# Mutating a nanobody against 4a-hydroxytetrahydrobiopterin dehydratase

The target is 4a-hydroxytetrahydrobiopterin dehydratase from Stramenopiles, and the binder is a 118-residue nanobody. All structures and outcomes here are computed predictions, unverified by measurement.

Target sequence: MLSLRKLSASPLVLVARGLSTRVTPTLLTETERAVAFQQITGAWQRVPERDAIRRSFEFRDFNEAWGFMGRSALLAEQMGHHPEWFNVYNRVDVTLSTHDCGGLSKNDIDMAIAMNSYAQAV

Starting nanobody: EVQLVESGGGLVQPGRSLTLSCAASGFTSSSYLMGWYRQAPGKQRELVAAIHGSDTYNADSVKGRFTISRDNAKNSIYLQMNSLRPEDTALYYCARDNKDSVEFEWVWGQGTQVTVSS

A model of the two together, with the target as the first chain:
């Protein structure tokens, strides 16, 4: 079997055979986690039995929750890194992990920090 | 019971060196992310150095001056502090990652005082 890894048939593949324009995220090392987790402690939690972080955000109303989600979604698309999330009215449950490396990468930490800021700005 | 006991703090003159020790008990220190934090008066506790396996980290403020190391036979970690400056004055804590908690928290020692003064 060639690989469980799927090759994209995007237009980029057509232009530059075998080339990738995107750097694959890497799993945070333990010492990198020491640094990264300082920035999210008190707000985000570990997910049991999964290398992921989660936070529940509760807003005043749906308009605030939607504003938070909208801004977060724009960043997610810019980063090419999208959260696992669920919204009911004023609550947004977010889980971050990086499928490509099987756990937490710098992208997850950067997204978490940005979401913390967006939640405060609503 | 998990315990972390720091030692080696004291009063030293600027430019001198000091070695902090942290004796671990109740767990095997080489199996955990271990670190040194410091807290100066009126400031937040900050990570100074960390070690896991052969991987190490040093904060930018101490890079090139401080070195974290481990002695597995003594179940201990060390912080070699060279070229000490007055701004290094702080209470220094040994810490272990508490990875079984859903919170991002450390297990702390009691701390050892380092004072750098003329």
């Amino acid at each position: 079997m060639l690989s469980l890894r799927k090759l994209s048939a995007s237009p980029l593949v057509l232009v530059a055979r075998g080339l990738s324009t995107r750097v694959t995220p890497t799993l945070l090392t333990e010492t990198e986690r020491a640094v990264a987790f300082q920035q999210i402690t008190g707000a985000w939690q570990r997910v049991p039995e999964r290398d992921a972080i989660r936070r529940s955000f509760e807003f005043r109303d749906f308009n605030e929750a939607w504003g938070f989600m909208g801004r977060s979604a724009l960043l997610a698309e810019q980063m090419g890194h999208h959260p696992e999330w669920f919204n009911v009215y004023n609550r947004v449950d977010v889980t971050l992990s990086t499928h490509d490396c099987g756990g937490l990468s710098k992208n997850d930490i950067d997204m978490a920090i940005a979401m913390n800021s967006y939640a405060q700005a609503v | 019971e998990v315990q972390l006991v720091e030692s080696g703090g004291g009063l030293v003159q600027p430019g001198r060196s000091l070695t902090l020790s942290c004796a671990a008990s109740g767990f095997t220190s080489s199996s955990y992310l271990m670190g040194w934090y410091r807290q100066a008066p009126g400031k937040q506790r900050e990570l100074v150095a960390a070690i896991h396996g052969s991987d190490t980290y040093n904060a930018d403020s101490v890079k090139g001056r401080f070195t974290i190391s481990r002695d597995n036979a003594k179940n201990s970690i060390y912080l070699q502090m060279n070229s000490l400056r007055p701004e290094d004055t702080a209470l220094y804590y040994c810490a272990r990652d508490n990875k079984d908690s859903v919170e991002f928290e450390w297990v702390w020692g009691q701390g050892t005082q380092v004072t750098v003064s003329s």

The target site comprises a helix beginning just after Thr29, a loop containing Thr41, Trp44, Gln45, Arg46 and Pro48, and Ile53 on a strand. The nanobody's CDR1 and CDR2 loops face the helix, while CDR3 runs along the target loop. Numbering is sequential along each chain, without an antibody scheme. Every mutation is in the binder, and each variant is built from the best design so far.

## Met33, His56 and Val57

With methionine in place of Leu33, histidine in place of Thr56 and valine in place of Tyr57, predicted binding is greatly diminished. Originally, Leu33 rests against target Glu30, Thr31 and Ala34, and Tyr57 against target Thr31 and Val35. The variant has no reliable pose, so contacts cannot explain the loss. The starting design stays.

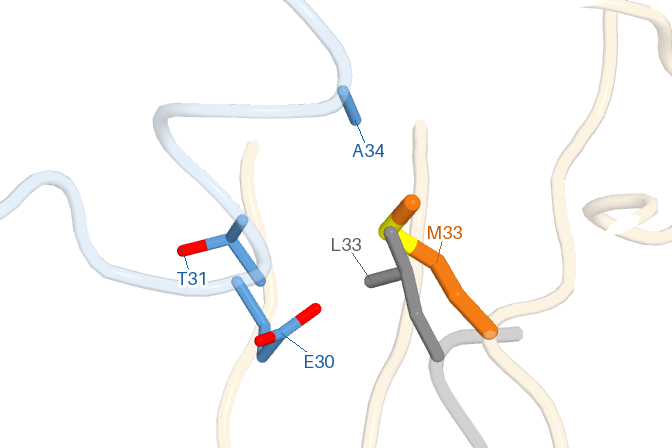
Methionine (orange) in place of Leu33 (gray), with target Glu30, Thr31 and Ala34 (blue). Each close-up shows one of several predicted models, with close polar atoms joined by dashes; a bond that most other predictions lack is treated as absent in the text.

## Ser55, Tyr58 and Pro103

For predicted binding, serine in place of Asp55, tyrosine in place of Asn58 and proline in place of Glu103 are together highly detrimental. Beforehand, Asp55 hydrogen-bonds to target Thr29 and Thr31, and Glu103 to target Gln45. Serine's shorter reach and proline's rigidity might disrupt these bonds, but the pose is too uncertain to tell. The variant is dropped.

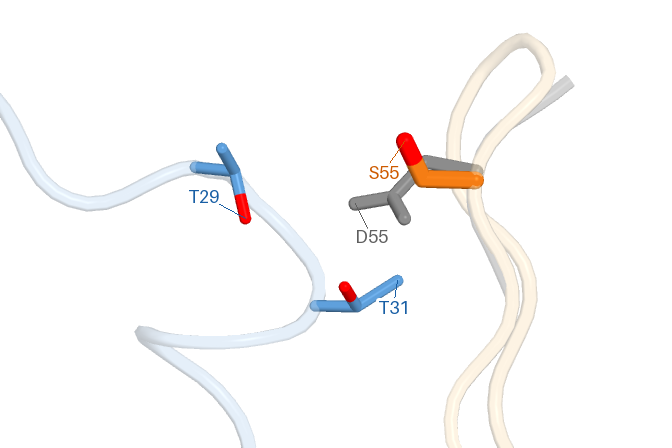
Serine in place of Asp55, overlaid on the earlier pose, with target Thr29 and Thr31.

## Ile56

Carrying isoleucine in place of Thr56, the binder is improved in predicted binding. Both side chains only graze target Thr31, so direct contact does not explain the gain. Among several shifts elsewhere, neighboring Asp55 gains a hydrogen bond to that threonine's backbone, suggesting that CDR2 sits better. Ile56 is carried forward.

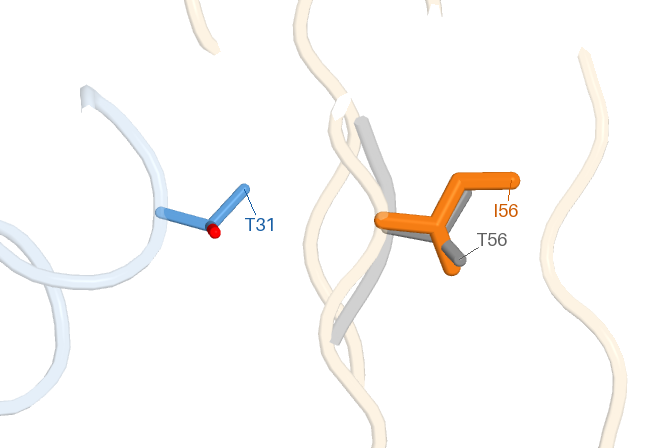
Isoleucine in place of Thr56, with target Thr31.

## Thr33, Tyr58 and Asp105

With threonine in place of Leu33, tyrosine in place of Asn58 and aspartate in place of Glu105, modelled affinity goes up. The contacts offer no clear reason. Thr33 touches the helix less than leucine does, Tyr58 makes no lasting contact, and Asp105 only brushes target Thr41. Binder Val102 regains contact with target Gln45, while binder Asp97 loses its salt bridge to target Arg46. All three mutations are kept, though none can be credited alone.

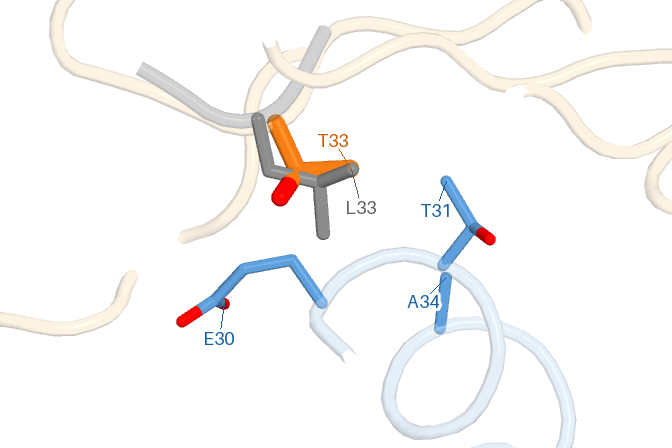
Threonine in place of Leu33, with target Glu30, Thr31 and Ala34.

## Pro104

The computed verdict on proline in place of Phe104 is worsened binding. This CDR3 phenylalanine nestles among target Phe37, Ile40, Thr41, Trp44, Gln45, Arg46 and Ile53. Proline holds none of these contacts, probably leaving a largely hydrophobic pocket unfilled, and is not kept.

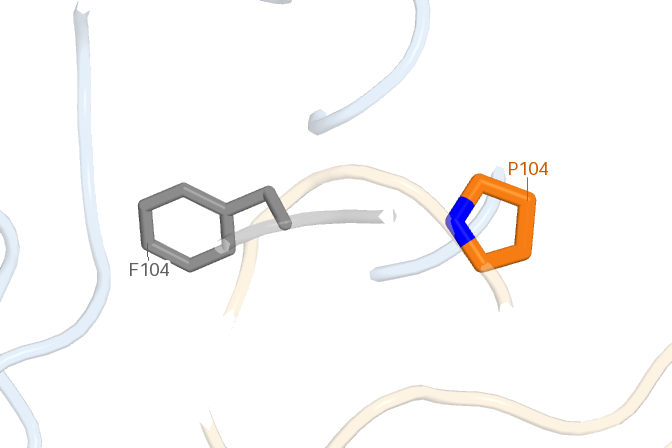
Proline in place of Phe104, with the earlier binder overlaid on the new pose.

## Leu33, Ser55 and Thr102

Introduced into the best design so far, leucine in place of Thr33, serine in place of Asp55 and threonine in place of Val102 produce a large predicted loss in binding. Before mutation, Asp55 bonds to target Thr29 and Thr31 and to the backbone of target Glu30 and Thr31, while Val102 lies against target Gln45 and Pro48. No dependable pose shows which contacts suffer, and the variant is discarded.

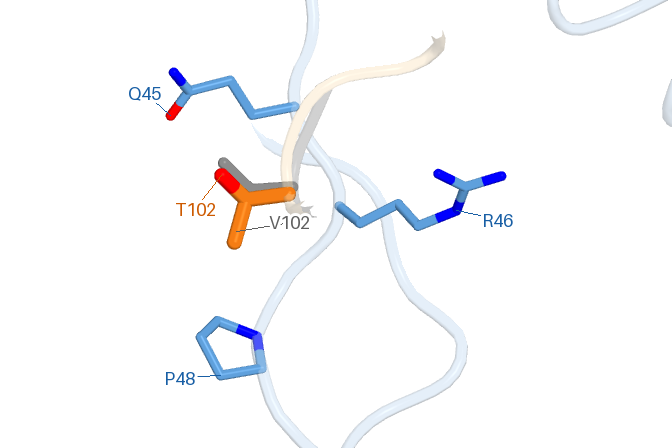
Threonine in place of Val102, with target Gln45, Arg46 and Pro48.

## Leu33, Ser55 and Phe106

With leucine in place of Thr33, serine in place of Asp55 and phenylalanine in place of Trp106, expected binding is sharply diminished. Phenylalanine shrinks the ring that covers target Ala34, but the variant cannot be placed reliably and is set aside. Ser55 recurs in heavy losses, making it a suspect, although it is never tested alone.

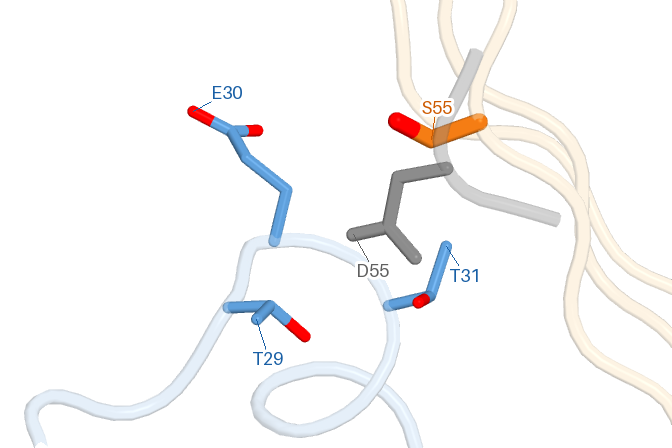
Serine in place of Asp55, with target Thr29, Glu30 and Thr31.

## Ile55, Trp57 and Trp104

Isoleucine in place of Asp55, with tryptophan in place of both Tyr57 and Phe104, is strongly detrimental to modelled binding. Isoleucine's side chain cannot hydrogen-bond, and the tryptophans may crowd the helix and pocket. Without a trustworthy pose, these remain inferences. Nothing is kept.

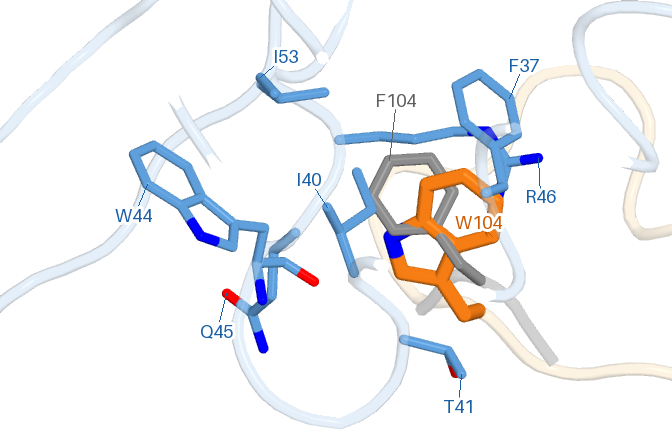
Tryptophan in place of Phe104, overlaid on the earlier pose, with target residues including Phe37, Trp44 and Ile53.

## Leu33, Asn55 and Glu105

Carrying leucine in place of Thr33, asparagine in place of Asp55 and glutamate in place of Asp105, the binder is severely impaired in predicted binding. Leu33 and Glu105 merely restore starting residues, so suspicion falls on removing the charge at position 55. No credible pose is available to confirm this, and the variant is dropped.

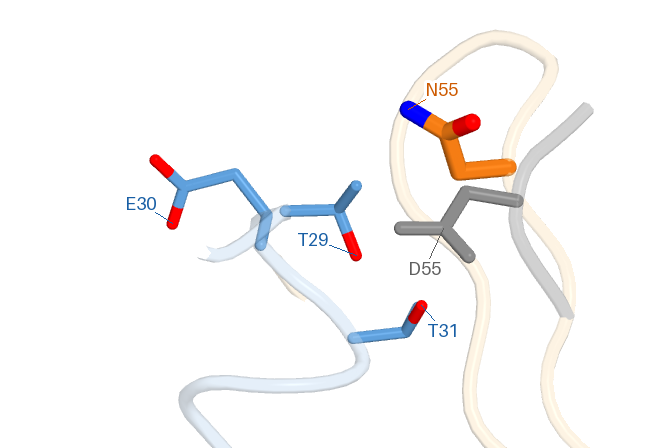
Asparagine in place of Asp55, with target Thr29, Glu30 and Thr31.

## Ser104

With serine in place of Phe104, computed affinity goes down steeply. Small, polar serine makes no stable contact with the pocket, and binder Asn98 and Ser101 lose their backbone hydrogen bonds to target Arg46, although binder Lys99 gains one. Filling the pocket therefore appears to help position CDR3. Phe104 stays.

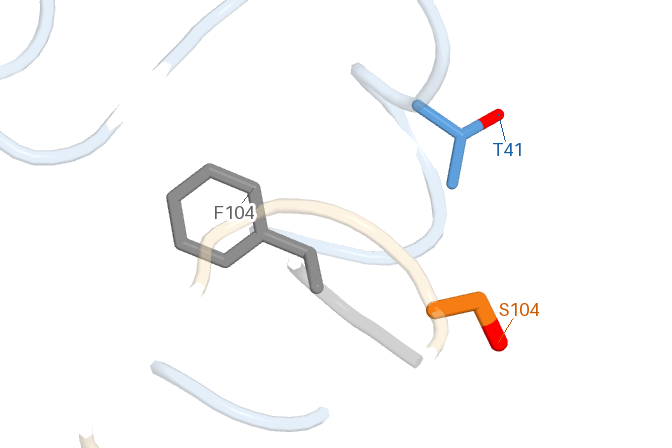
Serine in place of Phe104 near target Thr41, with the earlier binder overlaid on the new pose.

## Lys57

For lysine in place of Tyr57, the predicted verdict is weaker binding. Lysine still lies against target Thr31 and Val35, but binder Leu47 loses contact with target Ala34. A flexible, charged chain probably suits this uncharged patch less well than a broad ring. Tyr57 is retained.

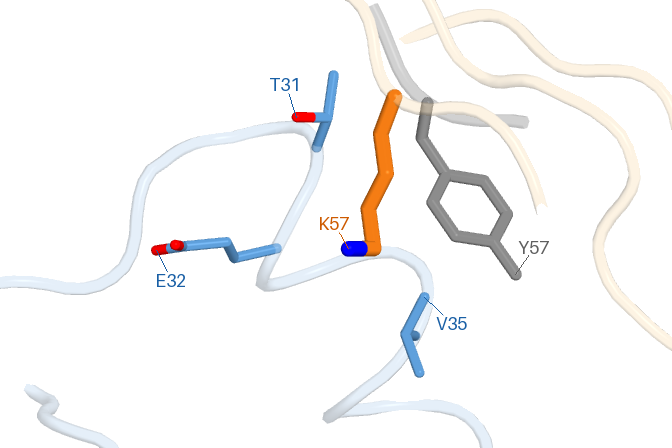
Lysine in place of Tyr57, with target Thr31, Glu32 and Val35.

## Leu104

Introduced into the best design so far, leucine in place of Phe104 produces a predicted gain in binding. Leucine keeps all of phenylalanine's partners except target Gln45, and binder Asp105 gains a backbone hydrogen bond to target Thr41. Together with the proline and serine results, this suggests that the pocket needs hydrophobic bulk but not an aromatic ring. Leu104 is carried forward.

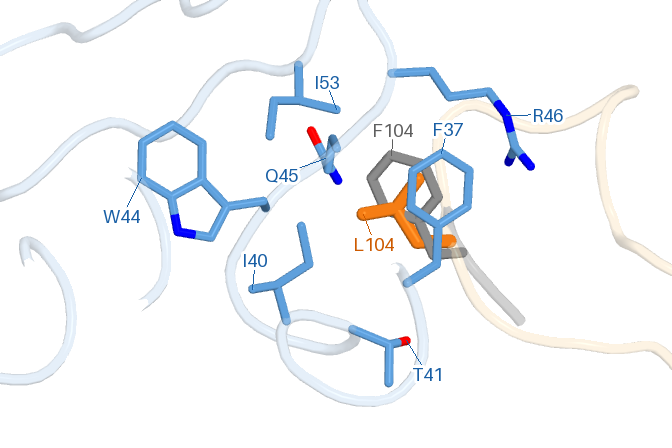
Leucine in place of Phe104, with target residues including Phe37, Ile40, Trp44 and Ile53.

## Gly55, Phe57 and Asp102

With glycine in place of Asp55, phenylalanine in place of Tyr57 and aspartate in place of Val102, modelled binding is diminished. Gly55 loses the hydrogen bonds at the helix start, and Phe57 touches target Val35 but no longer Thr31. Asp102 keeps only the backbone bond to target Arg46. Any of these losses could contribute, and the variant is set aside.

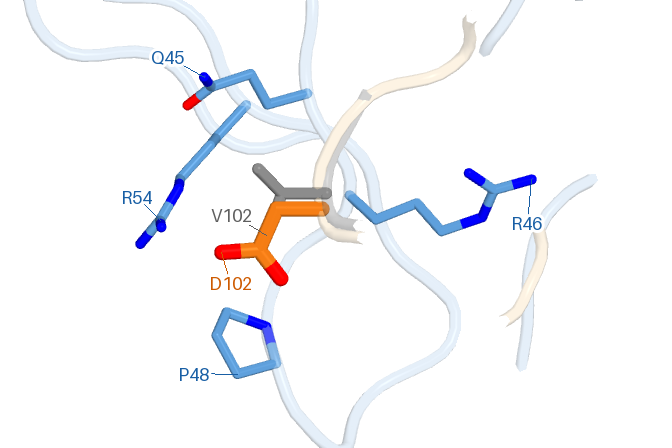
Aspartate in place of Val102, with target Gln45, Arg46, Pro48 and Arg54.

## Leu102, Arg104 and Met106

For expected binding, leucine in place of Val102, arginine in place of Leu104 and methionine in place of Trp106 are very detrimental. Arg104 only skims target Phe37 and Gln38, Leu102 takes over much of the pocket, and Met106 loses contact with target Ala34. Binder Asn98 and Ser101 also lose their bonds to target Arg46. CDR3 seems to slip, perhaps to avoid burying a charge. The variant is discarded.

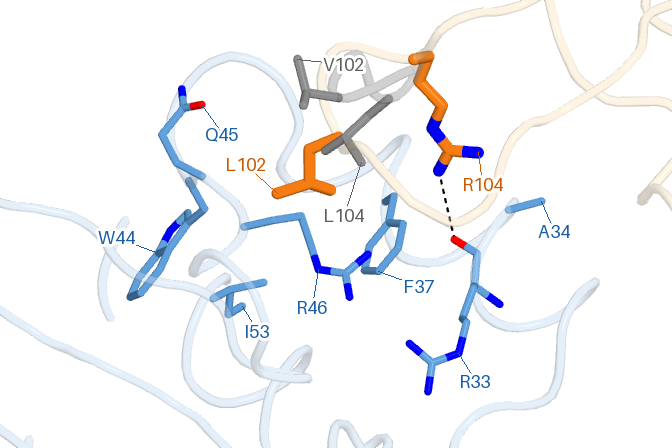
Leucine in place of Val102 and arginine in place of Leu104 near target Phe37, Trp44 and Arg46, with the earlier binder overlaid on the new pose.

## Asp32, Asn55 and Asp98

Carrying aspartate in place of both Tyr32 and Asn98, and asparagine in place of Asp55, the binder is impaired in computed binding. Asn55 still bonds to target Thr31, but not to Thr29 or the Glu30 backbone. Asp98 loses a backbone bond to target Arg46, and position 32 remains out of steady contact. New salt bridges, from binder Asp97 and Lys99 to target Arg46 and Glu30 respectively, apparently fail to compensate. The mutations are not kept.

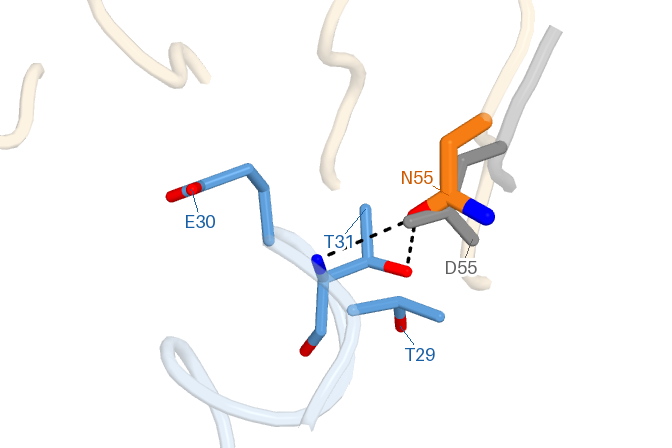
Asparagine in place of Asp55, with target Thr29, Glu30 and Thr31.

## Asn33, Gln55 and Gln102

With asparagine in place of Thr33 and glutamine in place of both Asp55 and Val102, predicted affinity goes down sharply. Asn33 gains a bond to the target Glu30 backbone. Gln55 keeps the bonds to the helix backbone but loses those to the target Thr29 and Thr31 side chains, while Gln102 loses contact with target Gln45. These losses may outweigh the gain, and the variant is dropped.

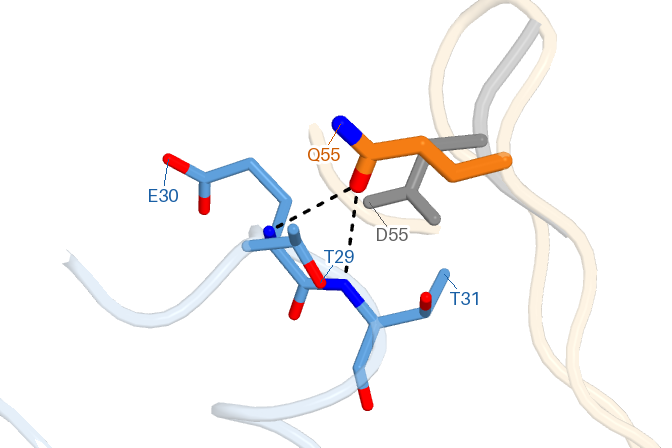
Glutamine in place of Asp55, with target Thr29, Glu30 and Thr31.

## The resulting design

The best design overall carries Thr33, Ile56, Tyr58, Leu104 and Asp105. Its interface is confidently modelled, and its predicted binding is far better than the starting nanobody's.

Final sequence: EVQLVESGGGLVQPGRSLTLSCAASGFTSSSYTMGWYRQAPGKQRELVAAIHGSDIYYADSVKGRFTISRDNAKNSIYLQMNSLRPEDTALYYCARDNKDSVELDWVWGQGTQVTVSS

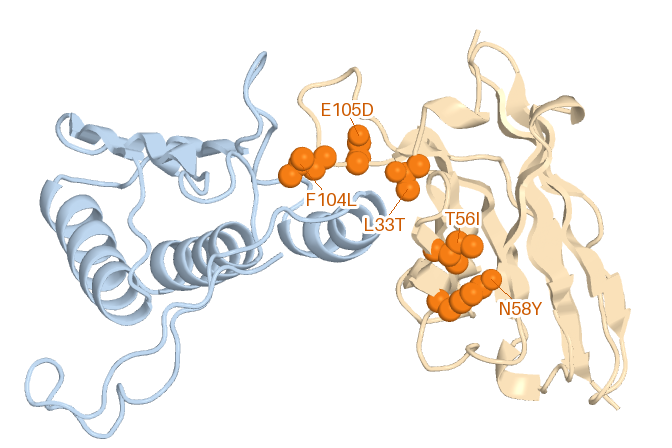
The final complex, with the target pale blue, the binder pale orange and mutated side chains as orange spheres.

## What this target wants

The predictions favor a substantial hydrophobic side chain at binder position 104, facing target Phe37, Ile40, Trp44 and Ile53. Leucine does better than phenylalanine, while proline and serine do worse. Nearby, the CDR3 backbone hydrogen-bonds to target Arg46, and binder Val102 covers target Gln45 and Pro48.

At the helix, they favor binder Tyr57 over lysine against target Thr31 and Val35, and Ile56 over threonine despite its marginal contact. They also favor keeping Asp55, whose carboxylate plausibly suits the threonine hydroxyls and free backbone amides at the helix start. Every variant replacing it fares worse, though always alongside other mutations.

On these predictions, the changes to avoid are emptying the pocket, putting lysine on the helix face and disturbing Asp55. Tryptophan or arginine at 104 and replacements of Val102 or Trp106 also warrant caution, although they appear only in combinations.